Client: My target is a cobalamin adenosyltransferase-like domain-containing protein from Thermoproteaceae: MPVVSKPCIYAGTCPGDLGDTEVLWFGRQLCVSKASGIIKVFGALETALSYINAAAVLCRRQRKCLMRAYWSLFYLGFYLSTGAEKYYTKSVSMLQKAVRCVYPMLSDTPLGWLICLDRCCATINNARVWVRWVERRLAAVEEGREAIFVLNHLGSLLFELMRTRHHAVKTASGYTVVKPQKAHPPPVWLNEENTTASPS

The starting nanobody is: DVQLVESGGGLVQPGGSLRLSCAASESIAGIIAMAWYRQGPGEQRELVAVIMNDGDTNYADSVKGRFTISRDNAKNMVYLLMSNLRPEDTAVYYCNRINAGPWGQGTQVTVSS

A model of the two together, with the target as the first chain:
Amino acid sequence: MPVVSKPCIYAGTCPGDLGDTEVLWFGRQLCVSKASGIIKVFGALETALSYINAAAVLCRRQRKCLMRAYWSLFYLGFYLSTGAEKYYTKSVSMLQKAVRCVYPMLSDTPLGWLICLDRCCATINNARVWVRWVERRLAAVEEGREAIFVLNHLGSLLFELMRTRHHAVKTASGYTVVKPQKAHPPPVWLNEENTTASPS
Amino acid sequence: DVQLVESGGGLVQPGGSLRLSCAASESIAGIIAMAWYRQGPGEQRELVAVIMNDGDTNYADSVKGRFTISRDNAKNMVYLLMSNLRPEDTAVYYCNRINAGPWGQGTQVTVSS
């Protein structure tokens, strides 16, 4: 019996012999250059997921929030692969849960150039940088630009999580060192909203 | 690393039904998404259906309402029940993970009057 193998030109199954690879993009199984914008999007996405996961392992207090961010980004990847709107909806839902998780931890310290002073903070920052790279790579391709909404918010959320850790902020007079405590209680106005909703 | 063997294809008349099976060489319980794809003559391989490890499913518009994907993690099996088959469903059908691994040989489905 002759040995039958699938040629690269059929099915797009090029096992990388010529610098090509297969990728599922909006429901289509493509054979593309490894240097293509689509591969760069998924490469950056996988790296960002890896760093969020590493941060969740290191950051006990932030772990729940980080895993919500992880699943938000994960489902975003499934949306880009399948084109299925339900995965975009799941991504946004997890993003909303991640935002609600971070809200009680928000810091009152001044915003500015932040230098991480613990490993958790630094690892979250690595995830943040790679989320921004996903955003940049995605902006360069034709489909899926609505995913930038999620990426923008994930980037901001990861930055806020960094501010809940030991860090320094650069000021004109030098550095201000911050070592935040656990999450703050909710702002008083959230509780007062419930007391002012008399007719409901 | 996961090897996949597709079966259950054949020749069927329009309106007919077939059940495709996909046997995995390793546990699929930890694989978040399994999928069926198809490739018609001279066409690009395309996604047909997805099933998540929690049972959630998604279908290409062309097969929605006619095809049902299912998975049995205990048996390491993924299935595609195809109903009300049409000539345009003629293709080689493959199962795989999403963006991972080599392809199996596939199983031929031919819908002809």

Where do they meet?

Consultant: The nanobody covers a helical face of the target bearing F74, F78, S81, T82, K86, Y87 and K90, plus nearby strands carrying E22, L24 and Q29. Numbering is sequential along each chain, not by an antibody scheme, and all edits are to the binder. Every structure and outcome here is a prediction, and real binding may differ.

Client: What does D56E do?

Consultant: It is strongly disfavored by the calculation. In CDR2, D56 forms salt bridges with target K86 and K90, whereas the mutant has no reliable pose. The charge is unchanged, so glutamate's extra length may be the problem.

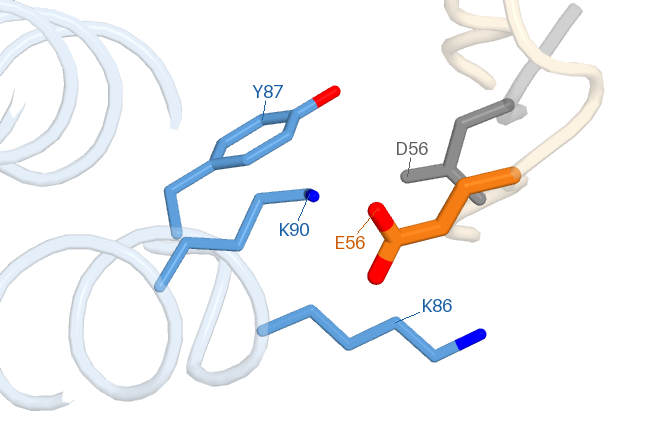
D56E near target K86, Y87 and K90, with the old side chain gray, the new one orange and target residues blue. In every panel, a dashed line is a polar contact in that particular model; the description keeps to bonds found in a majority of the models.

Client: And V50F with I98H?

Consultant: They are predicted to weaken binding sharply. V50 in CDR2 grazes target T82 and Y87, while I98 in CDR3 rests against target L24 and F78. No convincing complex remains; either ring could crowd this patch.

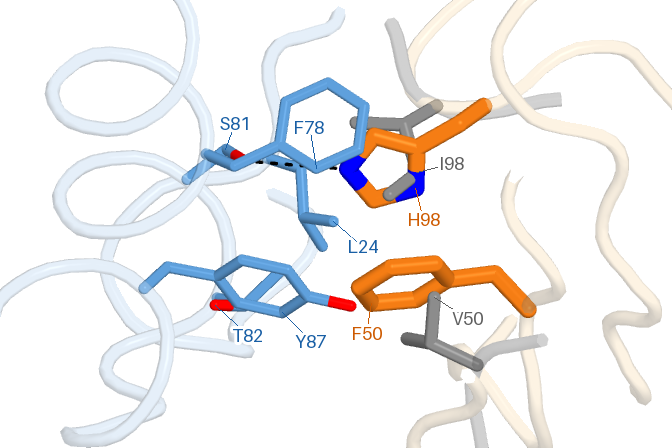
V50F and I98H beside target L24, F78, T82 and Y87.

Client: How about I32F and M52L?

Consultant: This mutant outperforms in silico and becomes the parent sequence. In CDR1, F32 trades isoleucine's contact with target W71 for Y75, keeping F74 and F78. L52 in CDR2 meets target F78 and Y87, as methionine does. A ring plausibly suits that aromatic cluster, but either edit could contribute.

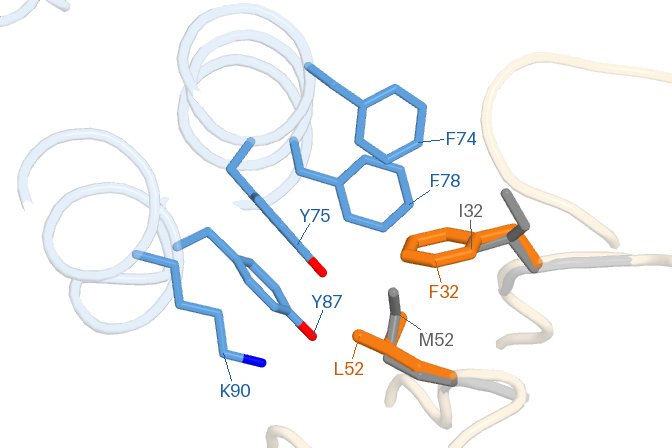
I32F and M52L among target F74, Y75, F78 and Y87, with the old binder superposed on the new pose.

Client: What about A33Q, L52F and I98L?

Consultant: The trio underperforms badly in silico. All three original side chains lean on target F78, and the mutant finds no dependable placement. Added bulk or altered branching may disturb that packing.

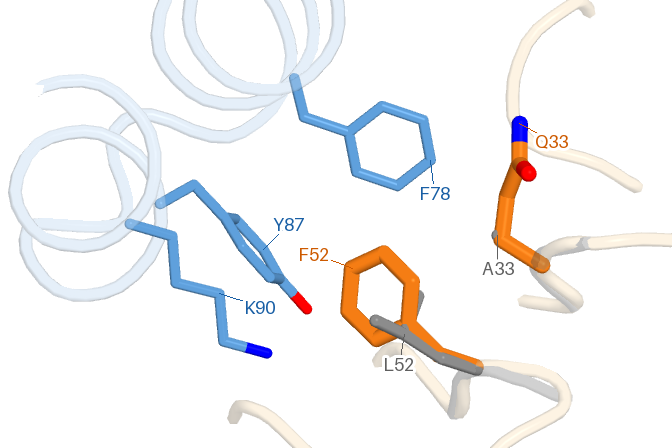
A33Q and L52F near target F78 and Y87, overlaid on the parent's pose.

Client: What happens with F32W?

Consultant: It is predicted to be deleterious. Tryptophan keeps target F74 and F78 but loses Y75, suggesting that the larger ring fits less well. A new hydrogen bond from the backbone of binder D1 to target S5 does not make up for it.

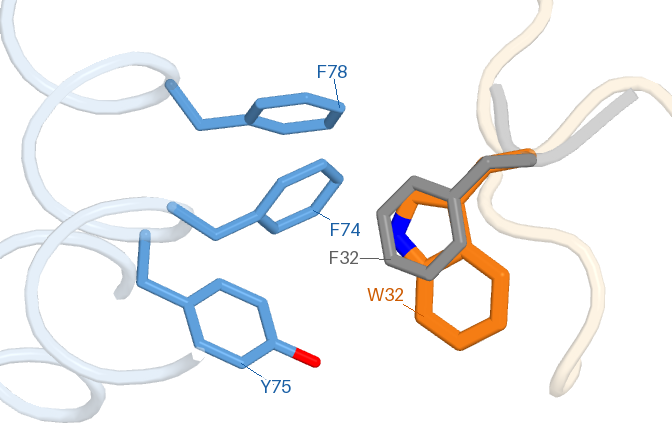
F32W against target F74, Y75 and F78.

Client: And F32Y with N58V?

Consultant: The calculation disfavors them. Y32 hydrogen-bonds to target Y75 instead of packing against it. In CDR2, V58 keeps target Y87 but exchanges K86 for A84. Either change could be costly.

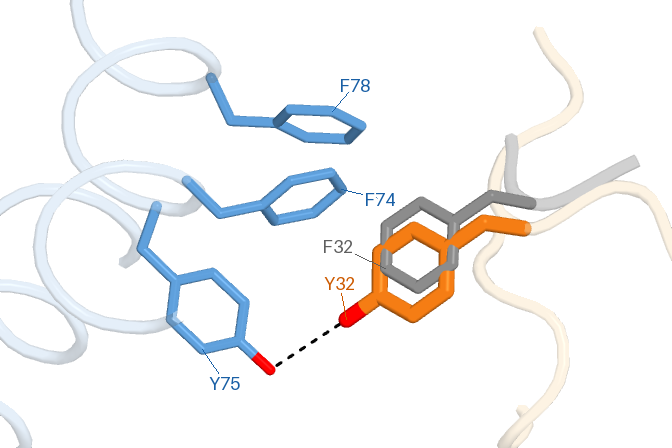
F32Y beside target F74, Y75 and F78.

Client: How do D56N and I98M fare?

Consultant: Predicted binding is much weaker, with no trustworthy pose. Asparagine lacks the charge that pairs with target K86 and K90, and methionine puts a flexible chain where isoleucine meets target L24 and F78. Their effects cannot be separated.

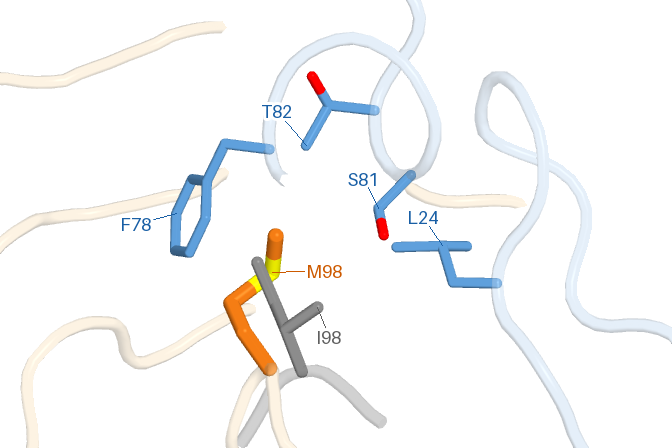
I98M near target L24 and F78, superposed on the parent's pose.

Client: What about V50I with I98F?

Consultant: These are heavily disfavored by the calculation, leaving the placement uncertain. Both enlarge hydrophobic side chains, one facing target T82 and Y87, the other L24 and F78, so shape seems a likelier issue than polarity.

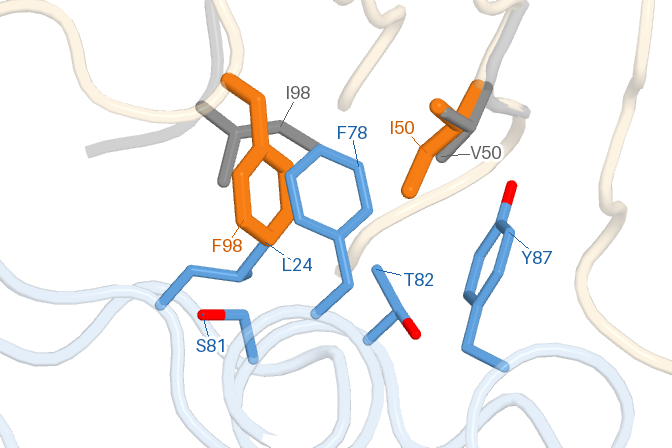
V50I and I98F near target L24, F78, T82 and Y87, overlaid on the parent's pose.

Client: And T57D plus N99F?

Consultant: They are predicted to be highly deleterious. T57 in CDR2 hydrogen-bonds through its backbone to target K86, and N99 in CDR3 bonds to target S81 and the L24 backbone. The mutant has no settled pose, perhaps because phenylalanine cannot supply the amide's bonds, though D57 may contribute.

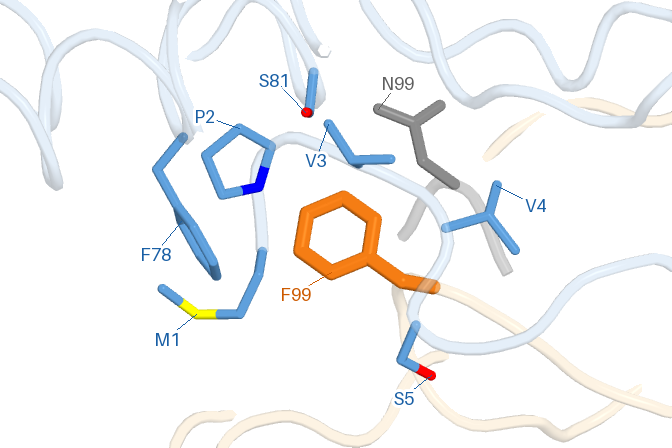
N99F with target V4, S5, F78 and S81.

Client: What do L52M and N58F give?

Consultant: A mutant that greatly underperforms in silico. The restored methionine keeps target F78 and Y87, but F58 abandons K86 and Y87 for A84, and the pose shifts. The bulky ring is my suspect, though it is not isolated.

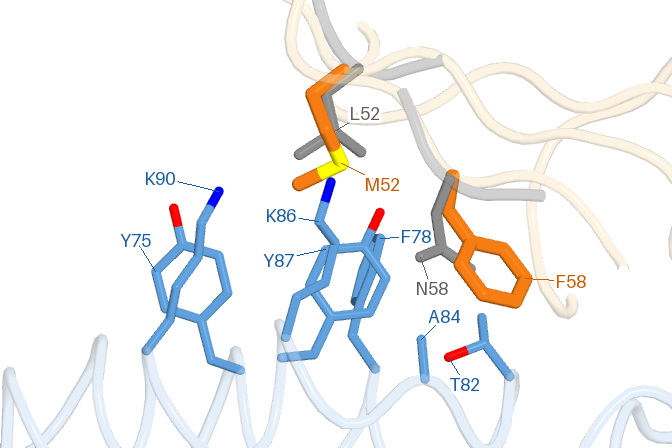
L52M and N58F around target F78, A84, K86 and Y87.

Client: How about T57N and I98V?

Consultant: The pair is predicted to be neutral, so the parent sequence stays. N57 preserves the backbone bond to target K86. The shorter V98 retains target F78 but loses L24, while binder D56 gains a possibly compensating hydrogen bond to target Y87.

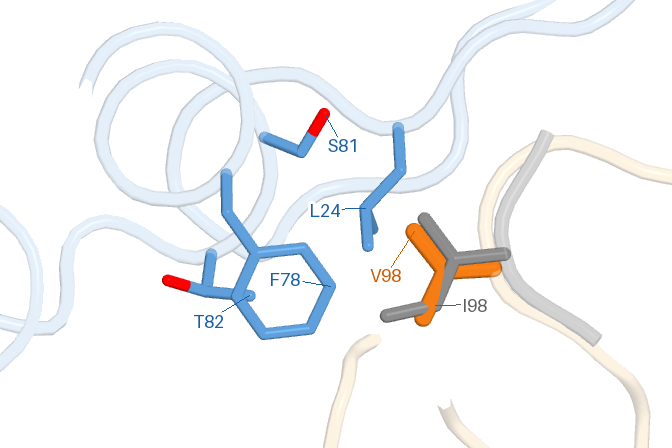
I98V beside target L24 and F78.

Client: And D56K with N99L?

Consultant: They are predicted to weaken binding greatly, and no credible pose emerges. Lysine brings positive charge toward target K86 and K90, while leucine cannot reproduce the amide's bonds to target L24 and S81. Either might suffice.

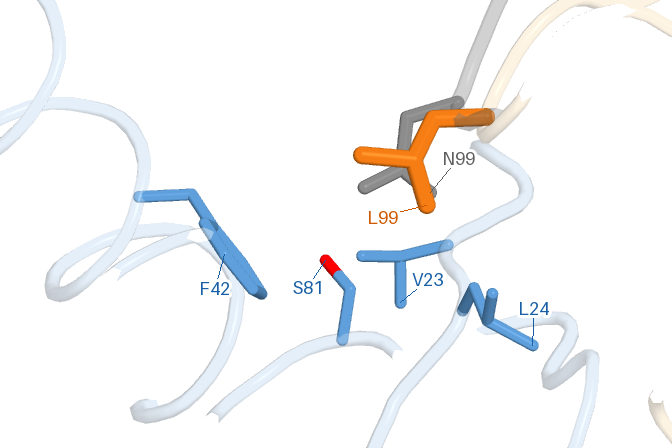
N99L near target V23, L24 and S81, superposed on the parent's pose.

Client: What about F32Y, V50L and I98K?

Consultant: The calculation strongly disfavors this mutant and cannot place it reliably. Y32 adds a hydroxyl near target Y75, L50 adds bulk near T82 and Y87, and K98 puts charge against hydrophobic L24 and F78, which is probably expensive.

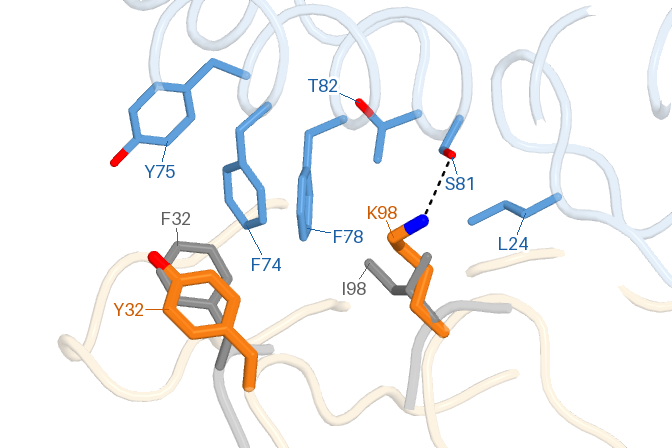
F32Y and I98K with target L24, F74, Y75 and F78.

Client: And V50L alone?

Consultant: It is predicted to strengthen binding and joins the parent sequence. Where valine only brushes target T82 and Y87, leucine sits against both and reaches F78, apparently filling spare room. Binder D56 also gains a hydrogen bond to target Y87. This shifts suspicion in the previous mutant onto its other edits.

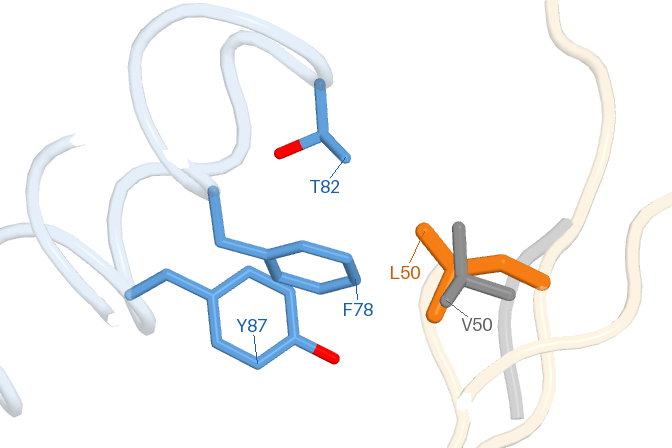
V50L among target F78, T82 and Y87.

Client: What do I31V, N58S and A100G do?

Consultant: They come out about neutral in silico and are not retained. Binder positions 31 and 100 make no lasting target contact before or after. S58 only skims target A84, K86 and Y87, whereas asparagine rests on K86. Binder N99 also loses its packing against target L24 and its bond to S81.

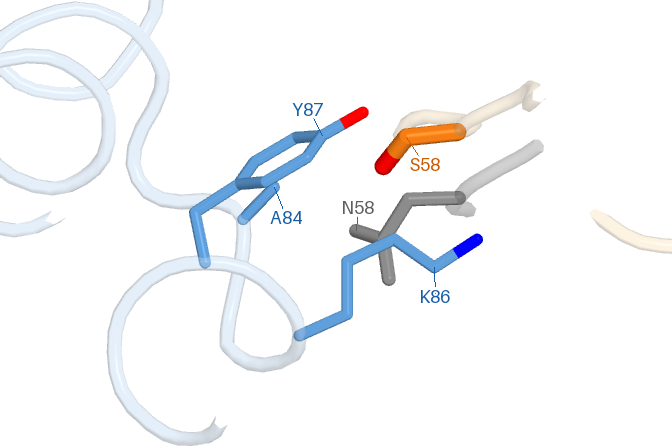
N58S near target A84, K86 and Y87.

Client: How about A33T and T57R?

Consultant: They are predicted to be very deleterious, with no clear pose. Threonine may crowd target F78 where alanine fits, and arginine may repel target K86, which the backbone of T57 engages.

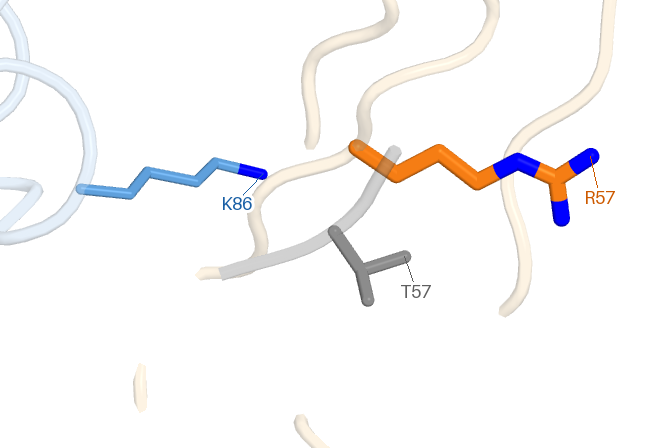
T57R beside target K86.

Client: And N58S, N99Q and A100G?

Consultant: This combination is favored by the calculation and becomes the parent sequence. Q99 keeps asparagine's hydrogen bonds to target S81 and the L24 backbone, and trades V23 packing for S81. Binder I98 gains target T82. Since S58 and G100 barely engage the target and also occur in a neutral mutant, the longer amide probably helps, though I31V complicates that comparison.

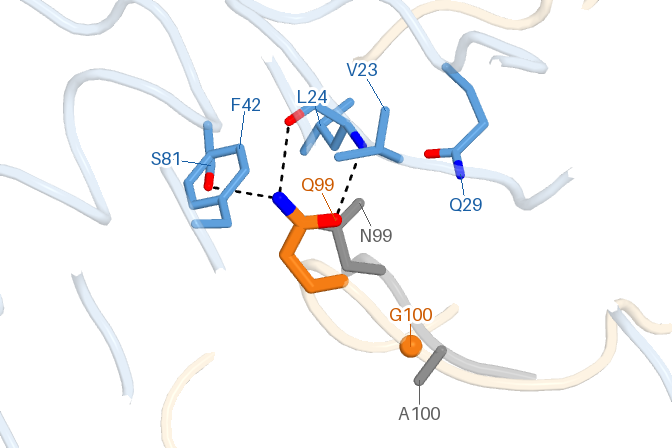
N99Q and A100G near target V23, L24 and S81.

Client: What about L50M with I98T?

Consultant: They underperform by a wide margin in silico. M50 retains leucine's contacts with target F78, T82 and Y87, but the smaller, polar T98 loses T82 and scarcely reaches L24 and F78. Neighboring binder Q99 loses both hydrogen bonds, suggesting that position 98 helps seat CDR3.

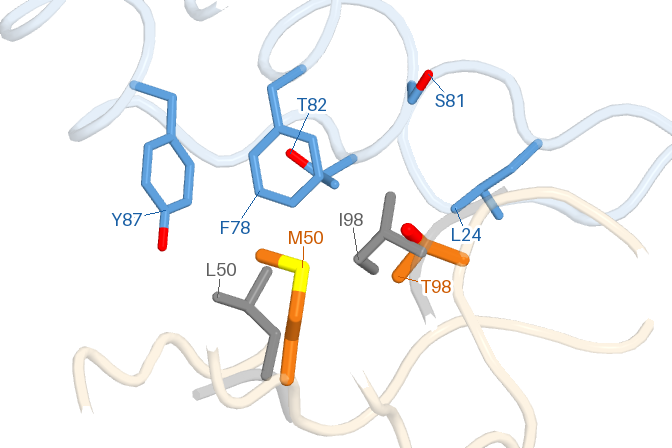
L50M and I98T with target L24, F78, T82 and Y87.

Client: Which design is best overall?

Consultant: The one carrying I32F, V50L, M52L, N58S, N99Q and A100G. It far outperforms the start in silico, with a confidently modelled interface: DVQLVESGGGLVQPGGSLRLSCAASESIAGIFAMAWYRQGPGEQRELVALILNDGDTSYADSVKGRFTISRDNAKNMVYLLMSNLRPEDTAVYYCNRIQGGPWGQGTQVTVSS

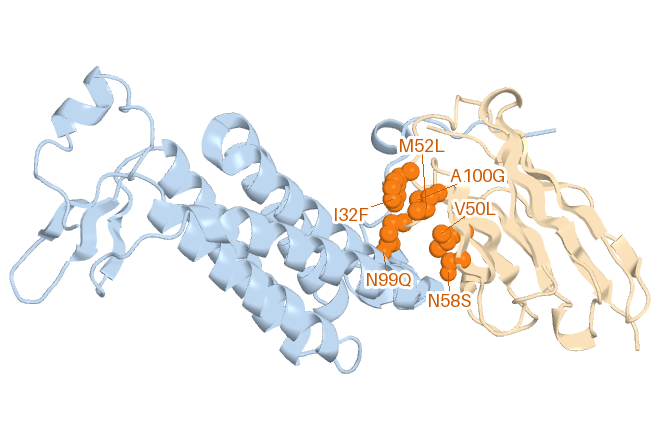
The final complex, with the target pale blue, the binder pale orange and side chains that differ from the start as orange spheres.

Client: So what does this target want?

Consultant: The predictions favor closely fitted hydrophobic packing around target F78: binder F32, small A33, leucines at 50 and 52, and isoleucine at 98, where valine appears tolerable. Around that core, they favor aspartate at 56 for target K86 and K90, and an amide at 99, probably glutamine, for target S81 and the L24 backbone. Binder framework residues Y37, R45, L47 and W103 complete the interface along target E22 to Q29, though no mutant tests them.

The predictions argue against glutamate at 56 and tryptophan at 32. Less certainly, because these edits come in groups, they discourage losing the charge at 56, charged residues at 57, bulk at 33 or 58, aromatic rings at 50 or 52, polar or larger residues at 98, and hydrophobic replacements at 99.